User: How can a binder grip a site where exposed greasy side chains sit among charges and backbone groups that water already satisfies? My target is a response regulatory domain-containing protein from Methylobacterium.

Target: MTDARPPLAGLHVLLVEDDYVVAMELERWLRAAGARVIGPAARVEQALGLIGPRVPDAAVLDINLDVGLGGTVYPLADRLDALGVPYLFVTGDVRVARLPGYGAKPRIEKPVQEAELVAGLRRLLAAATVP

Starting 79-residue minibinder: EPFYLKYAAGDPKFKEVLKEYDKKLEKYDLSDEEMMIIAAGLKNLYQNKGFSIETLLKLIDVFAKNPELLKIFIEKFSQ

Modelled complex:
Amino acid sequence: MTDARPPLAGLHVLLVEDDYVVAMELERWLRAAGARVIGPAARVEQALGLIGPRVPDAAVLDINLDVGLGGTVYPLADRLDALGVPYLFVTGDVRVARLPGYGAKPRIEKPVQEAELVAGLRRLLAAATVP
Amino acid sequence: EPFYLKYAAGDPKFKEVLKEYDKKLEKYDLSDEEMMIIAAGLKNLYQNKGFSIETLLKLIDVFAKNPELLKIFIEKFSQ
């Protein structure tokens, strides 16, 4: 029975996505893979507030997040880096090249497929644990 | 007056969300409990999670076309 464990079992994943229909699908897939979801939150301010009680094991960030005037996803990404939390981007029409300094971070293009999300997080977490 | 209007909390933009919800989801003949769960869930997303009025209006349109997604929403916010 050791082979019945869901692929993301016991992990806490922060989800930041400003389109709730997309967020519902992503959350459903994460939960089906065994994860607990922190959020979903639509804006950086709400997402930052959710980190304080529990540090996530990983995060899924919409690269096209509408953070208001002059805002970007960078403050959230910088906080996650400071905490040692691995994260990946989900993107629509905007290329990773529009996020200078984050081009090495993994990304998944919308529309996201369930297998892509789960595999992307597994790769992300495996890379983060390399000694 | 519809009982869910108490969730408007004096916010005219959010009141419009609740009016669209009432109009577009009426066809599902939802129970009073289901109606309360949906209204409270929409308010939570708006006030605590940062979702915009435009996103919530889009979500209501999606629920009108996809009752299985509405069921998932109700289940999430009934916990």
């Amino acid at each position: 029975m050791t082979d019945a464990r869901p692929p993301l079992a016991g992990l806490h994943v922060l989800l930041v996505e400003d389109d709730y229909v997309v967020a519902m699908e992503l959350e459903r897939w994460l939960r089906a893979a065994g994860a607990r979801v922190i959020g979903p939150a639509a804006r950086v301010e709400q997402a930052l507030g959710l980190i304080g009680p529990r540090v996530p094991d990983a995060a899924v960030l919409d690269i096209n997040l509408d953070v208001g005037l002059g805002g970007t996803v960078y403050p959230l990404a910088d906080r996650l880096d400071a905490l040692g939390v691995p994260y990946l981007f989900v993107t629509g029409d905007v290329r990773v090249a529009r996020l200078p300094g984050y081009g090495a971070k993994p990304r998944i293009e919308k529309p996201v497929q369930e297998a892509e999300l789960v595999a992307g997080l597994r790769r992300l977490l495996a890379a983060a644990t390399v000694p | 007056e519809p009982f869910y209007l108490k969730y408007a909390a004096g916010d005219p933009k959010f009141k419009e969300v609740l009016k669209e919800y009432d109009k577009k989801l009426e066809k599902y003949d939802l129970s009073d409990e289901e109606m309360m769960i949906i209204a409270a869930g929409l308010k939570n997303l708006y006030q605590n999670k940062g979702f915009s009025i435009e996103t919530l209006l889009k979500l209501i349109d999606v629920f009108a076309k996809n009752p299985e997604l509405l069921k998932i929403f109700i289940e999430k916010f009934s916990q």

Reply: It has to cover the nonpolar surface while giving any buried polar groups new partners. All structures and binding changes here are computed, not measured.

User: The first trial is K49Y+F51I. Binder K49 makes a backbone hydrogen bond with target A42, and loop residue F51 lies against target D18, Y20 and P40 to A42. If built, would this beat the start?

Reply: Probably not; it is predicted to fall far short, with no reliable docking. Isoleucine may fill the ring's space poorly, though either mutation could be responsible.

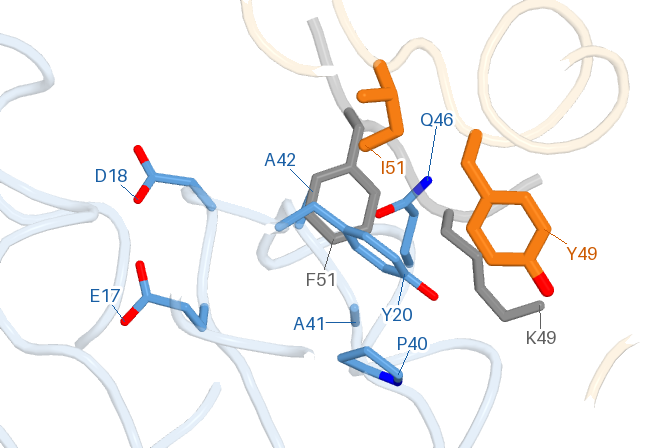
K49Y+F51I near target Y20 and A42, with old side chains gray, new ones orange and target residues blue. Only one of the repeated predictions is pictured each time, with dashes for its possible hydrogen bonds; the text counts only contacts that most of the models share.

User: Would L45E+K58F+F73V+F77M mature affinity? L45 and F73 press on target Y20, F77 grazes it, and K58 forms a salt bridge with target D19.

Reply: No, predicted affinity erodes sharply. No clear binding mode emerges, plausibly because the salt bridge and much of Y20's nonpolar cover go together.

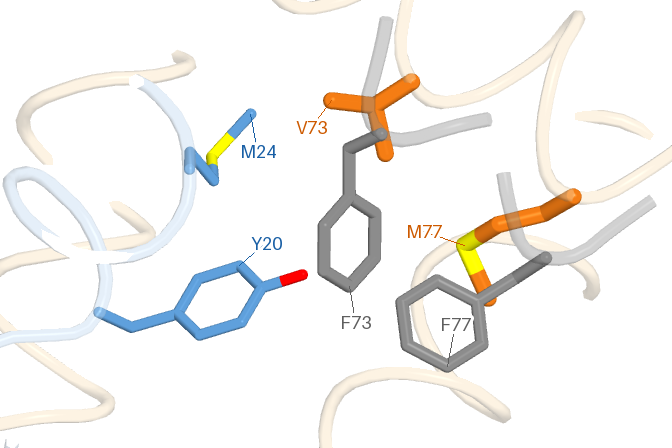
F73V+F77M overlaid on the earlier pose, by target Y20 and M24.

User: Would F51S+T55E+L69M+F77A strengthen the grip? Besides F51's packing, T55 hydrogen-bonds to the target's D18 backbone, while L69 and F77 brush its M24 and Y20.

Reply: No, the modelled grip is far weaker, and placement is uncertain. Losing two rings and putting glutamate near target D18 and D19 could both hurt.

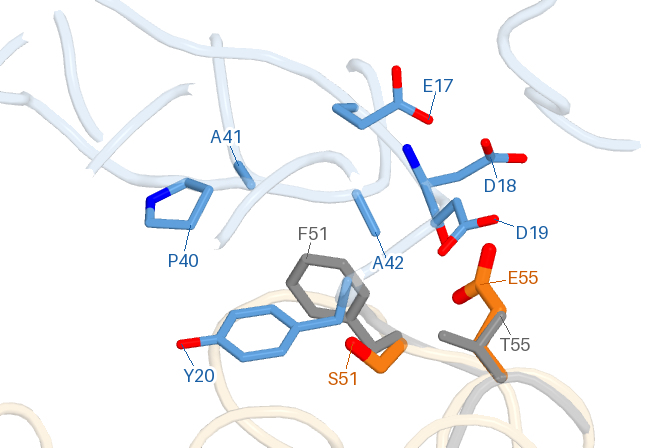
F51S+T55E overlaid on the earlier pose, by target D18, D19 and Y20.

User: F51L+L59E+F73M+F77L changes four residues bordering target Y20. Would it outdo the running best?

Reply: Probably not; expect much poorer binding. No convincing complex forms, perhaps because glutamate is costly to bury and three aromatic rings are gone.

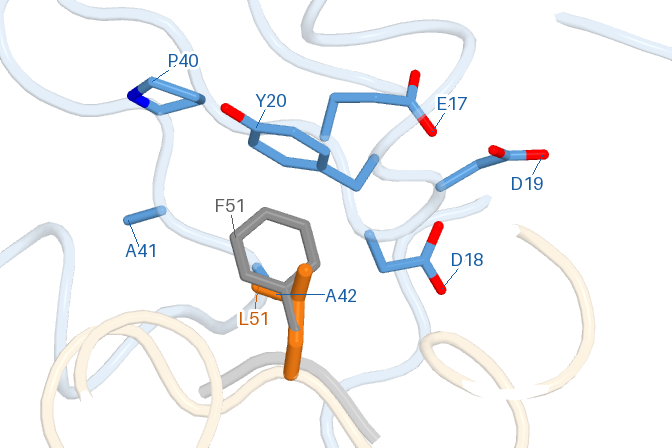
F51L overlaid on the earlier pose, by target Y20 and P40.

User: In helix 5, I72 rests on target M24 and R28, and F77 skims target Y20. Is I72A+F77Y affinity-maturing?

Reply: No, computed affinity drops steeply. A72 loses steady contact, while Y77 still only skims Y20 and binder K76 gains a hydrogen bond to it. Lost packing or a poorly accommodated hydroxyl may outweigh that bond.

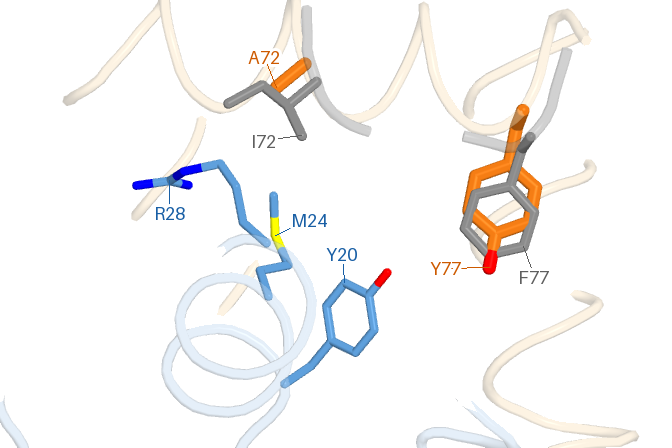
I72A+F77Y beside target Y20, M24 and R28.

User: Would K49N+I72R tighten the hold? These positions meet the target's A42 backbone and its M24 and R28, respectively.

Reply: No, predicted binding stays roughly level. N49 keeps the A42 bond and adds one to the target's P40 backbone, while R72 puts positive charge near R28. Gain and penalty may cancel.

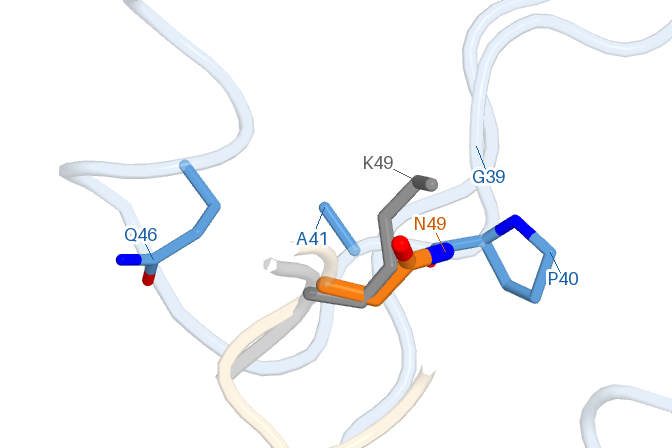
K49N beside target G39, P40 and A41.

User: L45N+F73L replaces two side chains lying against target Y20. Would that variant win?

Reply: Probably not; it is predicted to trail badly and finds no settled position. A polar amide and a smaller hydrophobe presumably shelter the tyrosine less well.

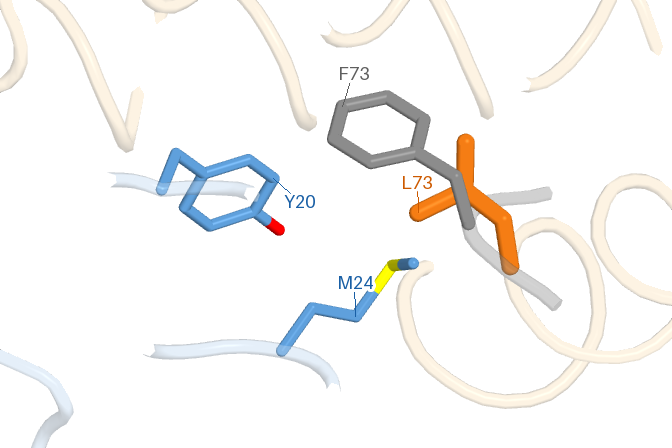
F73L beside target Y20 and M24.

User: Would I72L+F77L mature affinity? It alters the contact with target M24 and R28 and the light touch on target Y20.

Reply: No, modelled affinity falls heavily, with no dependable docking. The contacts don't readily explain this. Since position 72 accepted arginine alongside K49N, F77 may matter, perhaps by supporting the binder's fold.

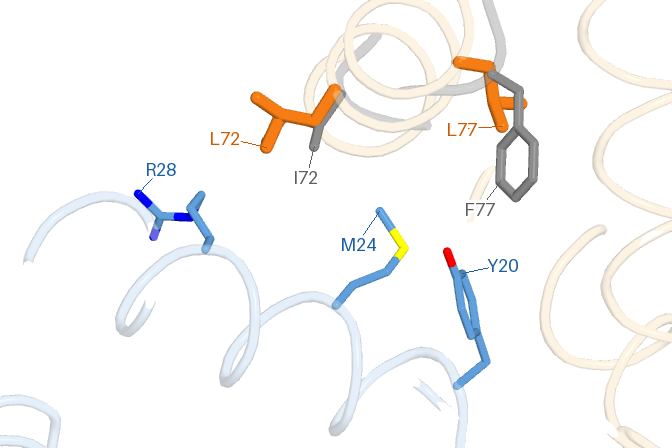
I72L+F77L beside target Y20, M24 and R28.

User: Would F51W+F77I improve the grip? F51 sits between target Y20 and the P40 to A42 loop, with F77 at Y20's fringe.

Reply: No, the expected grip weakens greatly, and the arrangement is unresolved. Tryptophan may be too bulky, but losing F77 confounds that reading.

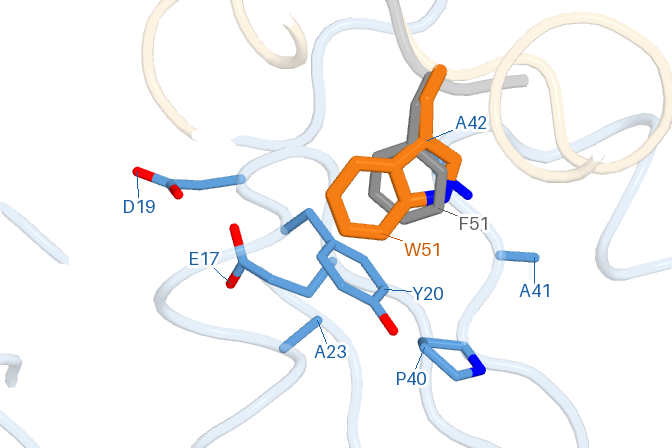
F51W overlaid on the earlier pose, by target Y20, A23 and P40.

User: K49L+F51Y changes the backbone partner of target A42 and the ring beside target Y20. Would it beat the running best?

Reply: Most likely, yes; predicted binding improves, and both mutations carry forward. L49 keeps the backbone bond and adds packing against target A41. Y51 keeps the ring's contacts and hydrogen-bonds to the target's E17 backbone. Either addition could help, as each preserves the existing fit.

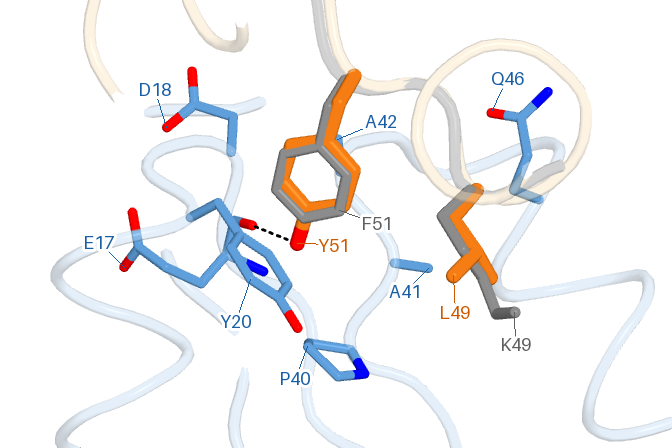
K49L+F51Y beside target E17, Y20 and A41.

User: On that design, is D32E+L45V+D61S+L69Y affinity-maturing? L45 contacts target Y20, L69 grazes target M24 and R28, and neither aspartate has a steady target partner.

Reply: No, computed affinity erodes. V45 still reaches Y20 and Y69 hydrogen-bonds to target E25, but L49 and Y51 lose their packing on target A41 and P40. The shorter valine may shift how the binder sits.

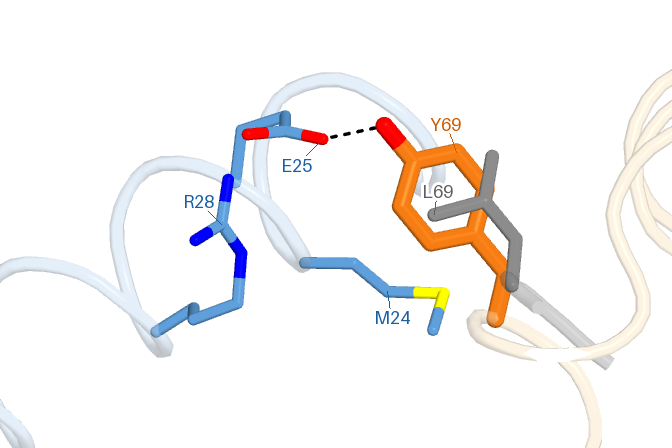
L69Y beside target M24, E25 and R28.

User: Would L45Y+N48Q+L49V+T55N strengthen binding? L45 meets target Y20, and L49 target A41 and A42. N48 brushes target Q46, and T55 now only grazes target D18 and Y20.

Reply: No, predicted binding is far weaker, without a trustworthy pose. Crowding at Y20 is one possible cause, and valine's poor fit in helices another.

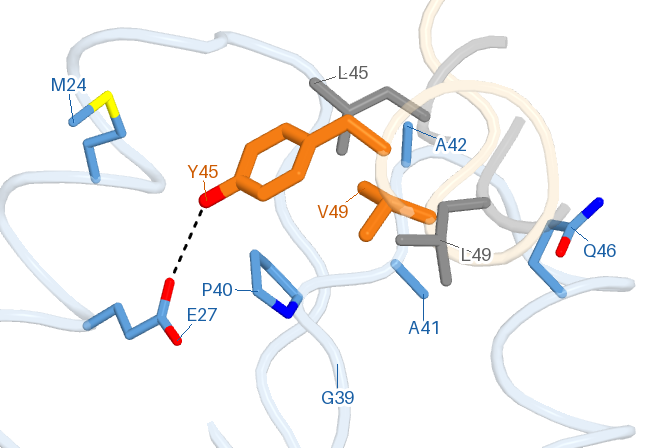
L45Y+L49V with target M24, A41 and A42.

User: Would M36S+E54K+T55S+L59A surpass the running best? M36 and E54 make no steady target contact; in helix 4, T55 skims target D18 and Y20, and L59 leans on Y20.

Reply: Most likely, yes; it is predicted to bind better, and all four carry forward. S55 hydrogen-bonds to the D18 and Y20 backbones, A59 makes only glancing contact, and binder K58 gains packing on target D19 and V21. Smaller side chains may let the helix settle closer, though no mutation is isolated.

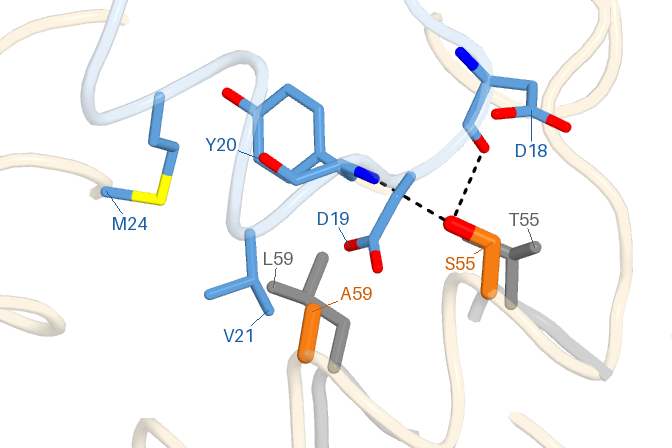
T55S+L59A beside target D18, D19, Y20 and V21.

User: Would L49Q+F73K count as maturation? L49 now lies against target A41 and L50, and F73 against target Y20.

Reply: No, expected affinity declines. Q49 retains only the backbone bond, while K73 hydrogen-bonds to Y20 and touches target M24. Binder K58 and I72 lose packing on target D19 and M24. The new bond apparently cannot repay the lost nonpolar contact.

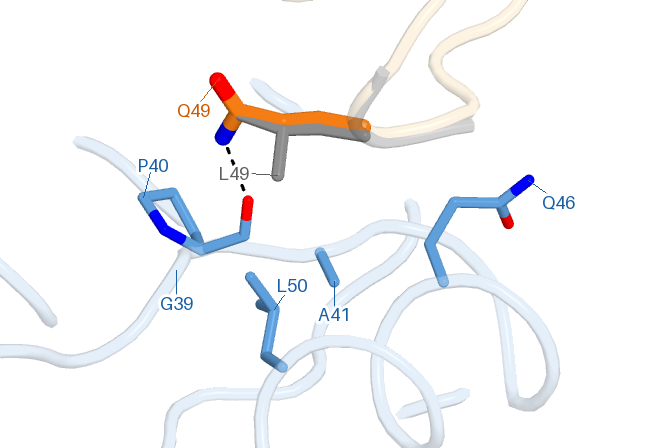
L49Q beside target A41 and L50.

User: Would D29N+L69Y firm up the grip? Loop residue D29 has no steady target contact, and L69 now rests on target M24.

Reply: No, modelled binding stays about where it was. Y69 packs against and hydrogen-bonds to target E25, and binder K76 is no longer near target R31's like charge. This looks like an even trade for the M24 contact.

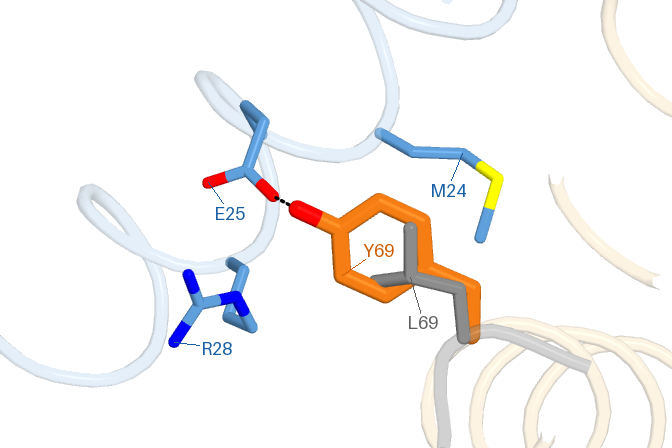
L69Y near target M24 and E25.

User: Would N48H+L49R come out ahead? N48 brushes target Q46, and L49 covers target A41 and L50.

Reply: Probably not; they are predicted to be even. H48 still only brushes Q46. R49 keeps the bond to target A42 and adds others to the target's G39 and P40 backbones, while binder Y51 loses P40 packing. Polar contacts seem to substitute for nonpolar ones.

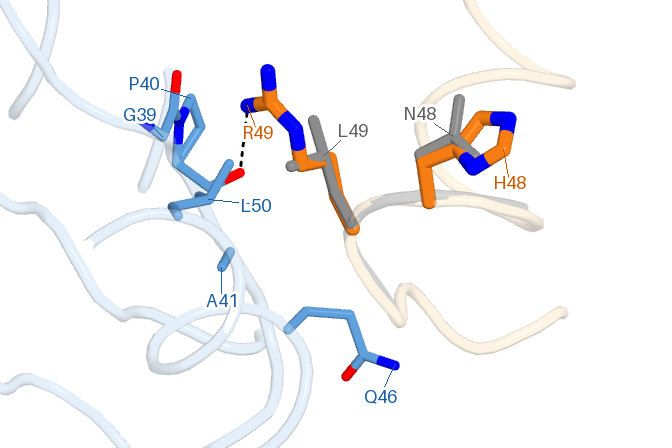
N48H+L49R beside target G39, P40 and Q46.

User: Is Y51K+A59I+I72F+F77K affinity-maturing? Y51 spans the target's E17 backbone, Y20 and P40 to A42; I72 meets target M24; A59 and F77 graze Y20.

Reply: No, predicted affinity plunges, and no clear pose remains. Swapping two rings for charges while enlarging two other side chains probably disrupts the fit.

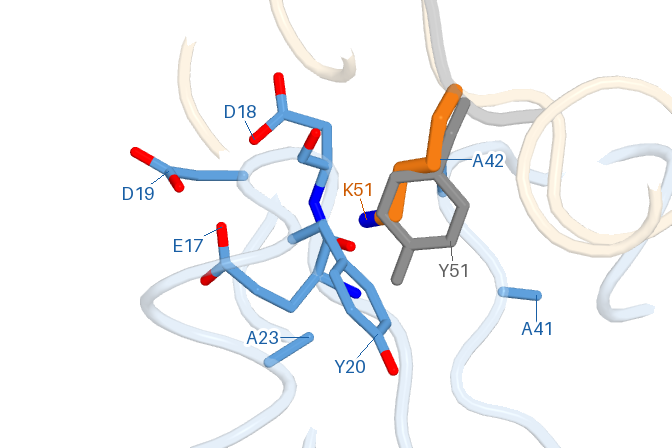
Y51K overlaid on the earlier pose, by target E17, Y20 and A42.

User: Which design is best overall?

Reply: The one carrying M36S+K49L+F51Y+E54K+T55S+L59A, which has a confidently modelled interface and is predicted to bind far better than the start.

Its sequence: EPFYLKYAAGDPKFKEVLKEYDKKLEKYDLSDEEMSIIAAGLKNLYQNLGYSIKSLLKAIDVFAKNPELLKIFIEKFSQ

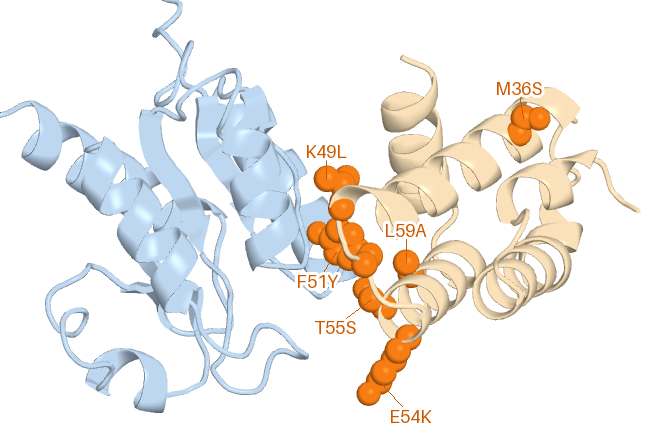
The final complex, with the target pale blue, the binder pale orange and side chains that differ from the start as orange spheres.

User: What does this target want from a binder?

Reply: The predictions favor nonpolar cover: binder L45 and F73 on target Y20, V62 on target V21, and F63, L69 and I72 on target M24. They also favor hydrogen bonds to the target's backbone, from tyrosine at 51, serine at 55 (paired with a small residue at 59) and the main chain at 49, where leucine or arginine can serve. Binder K58 and K76 supply salt bridges to target D19 and E27.

They disfavor removing or greatly enlarging the ring at 51, making 45 or 73 polar, and putting acids at 55 or 59. Every variant replacing F77 also fares far worse, despite its slight contact. These cautions all come from combined mutations, so each position's share remains an inference.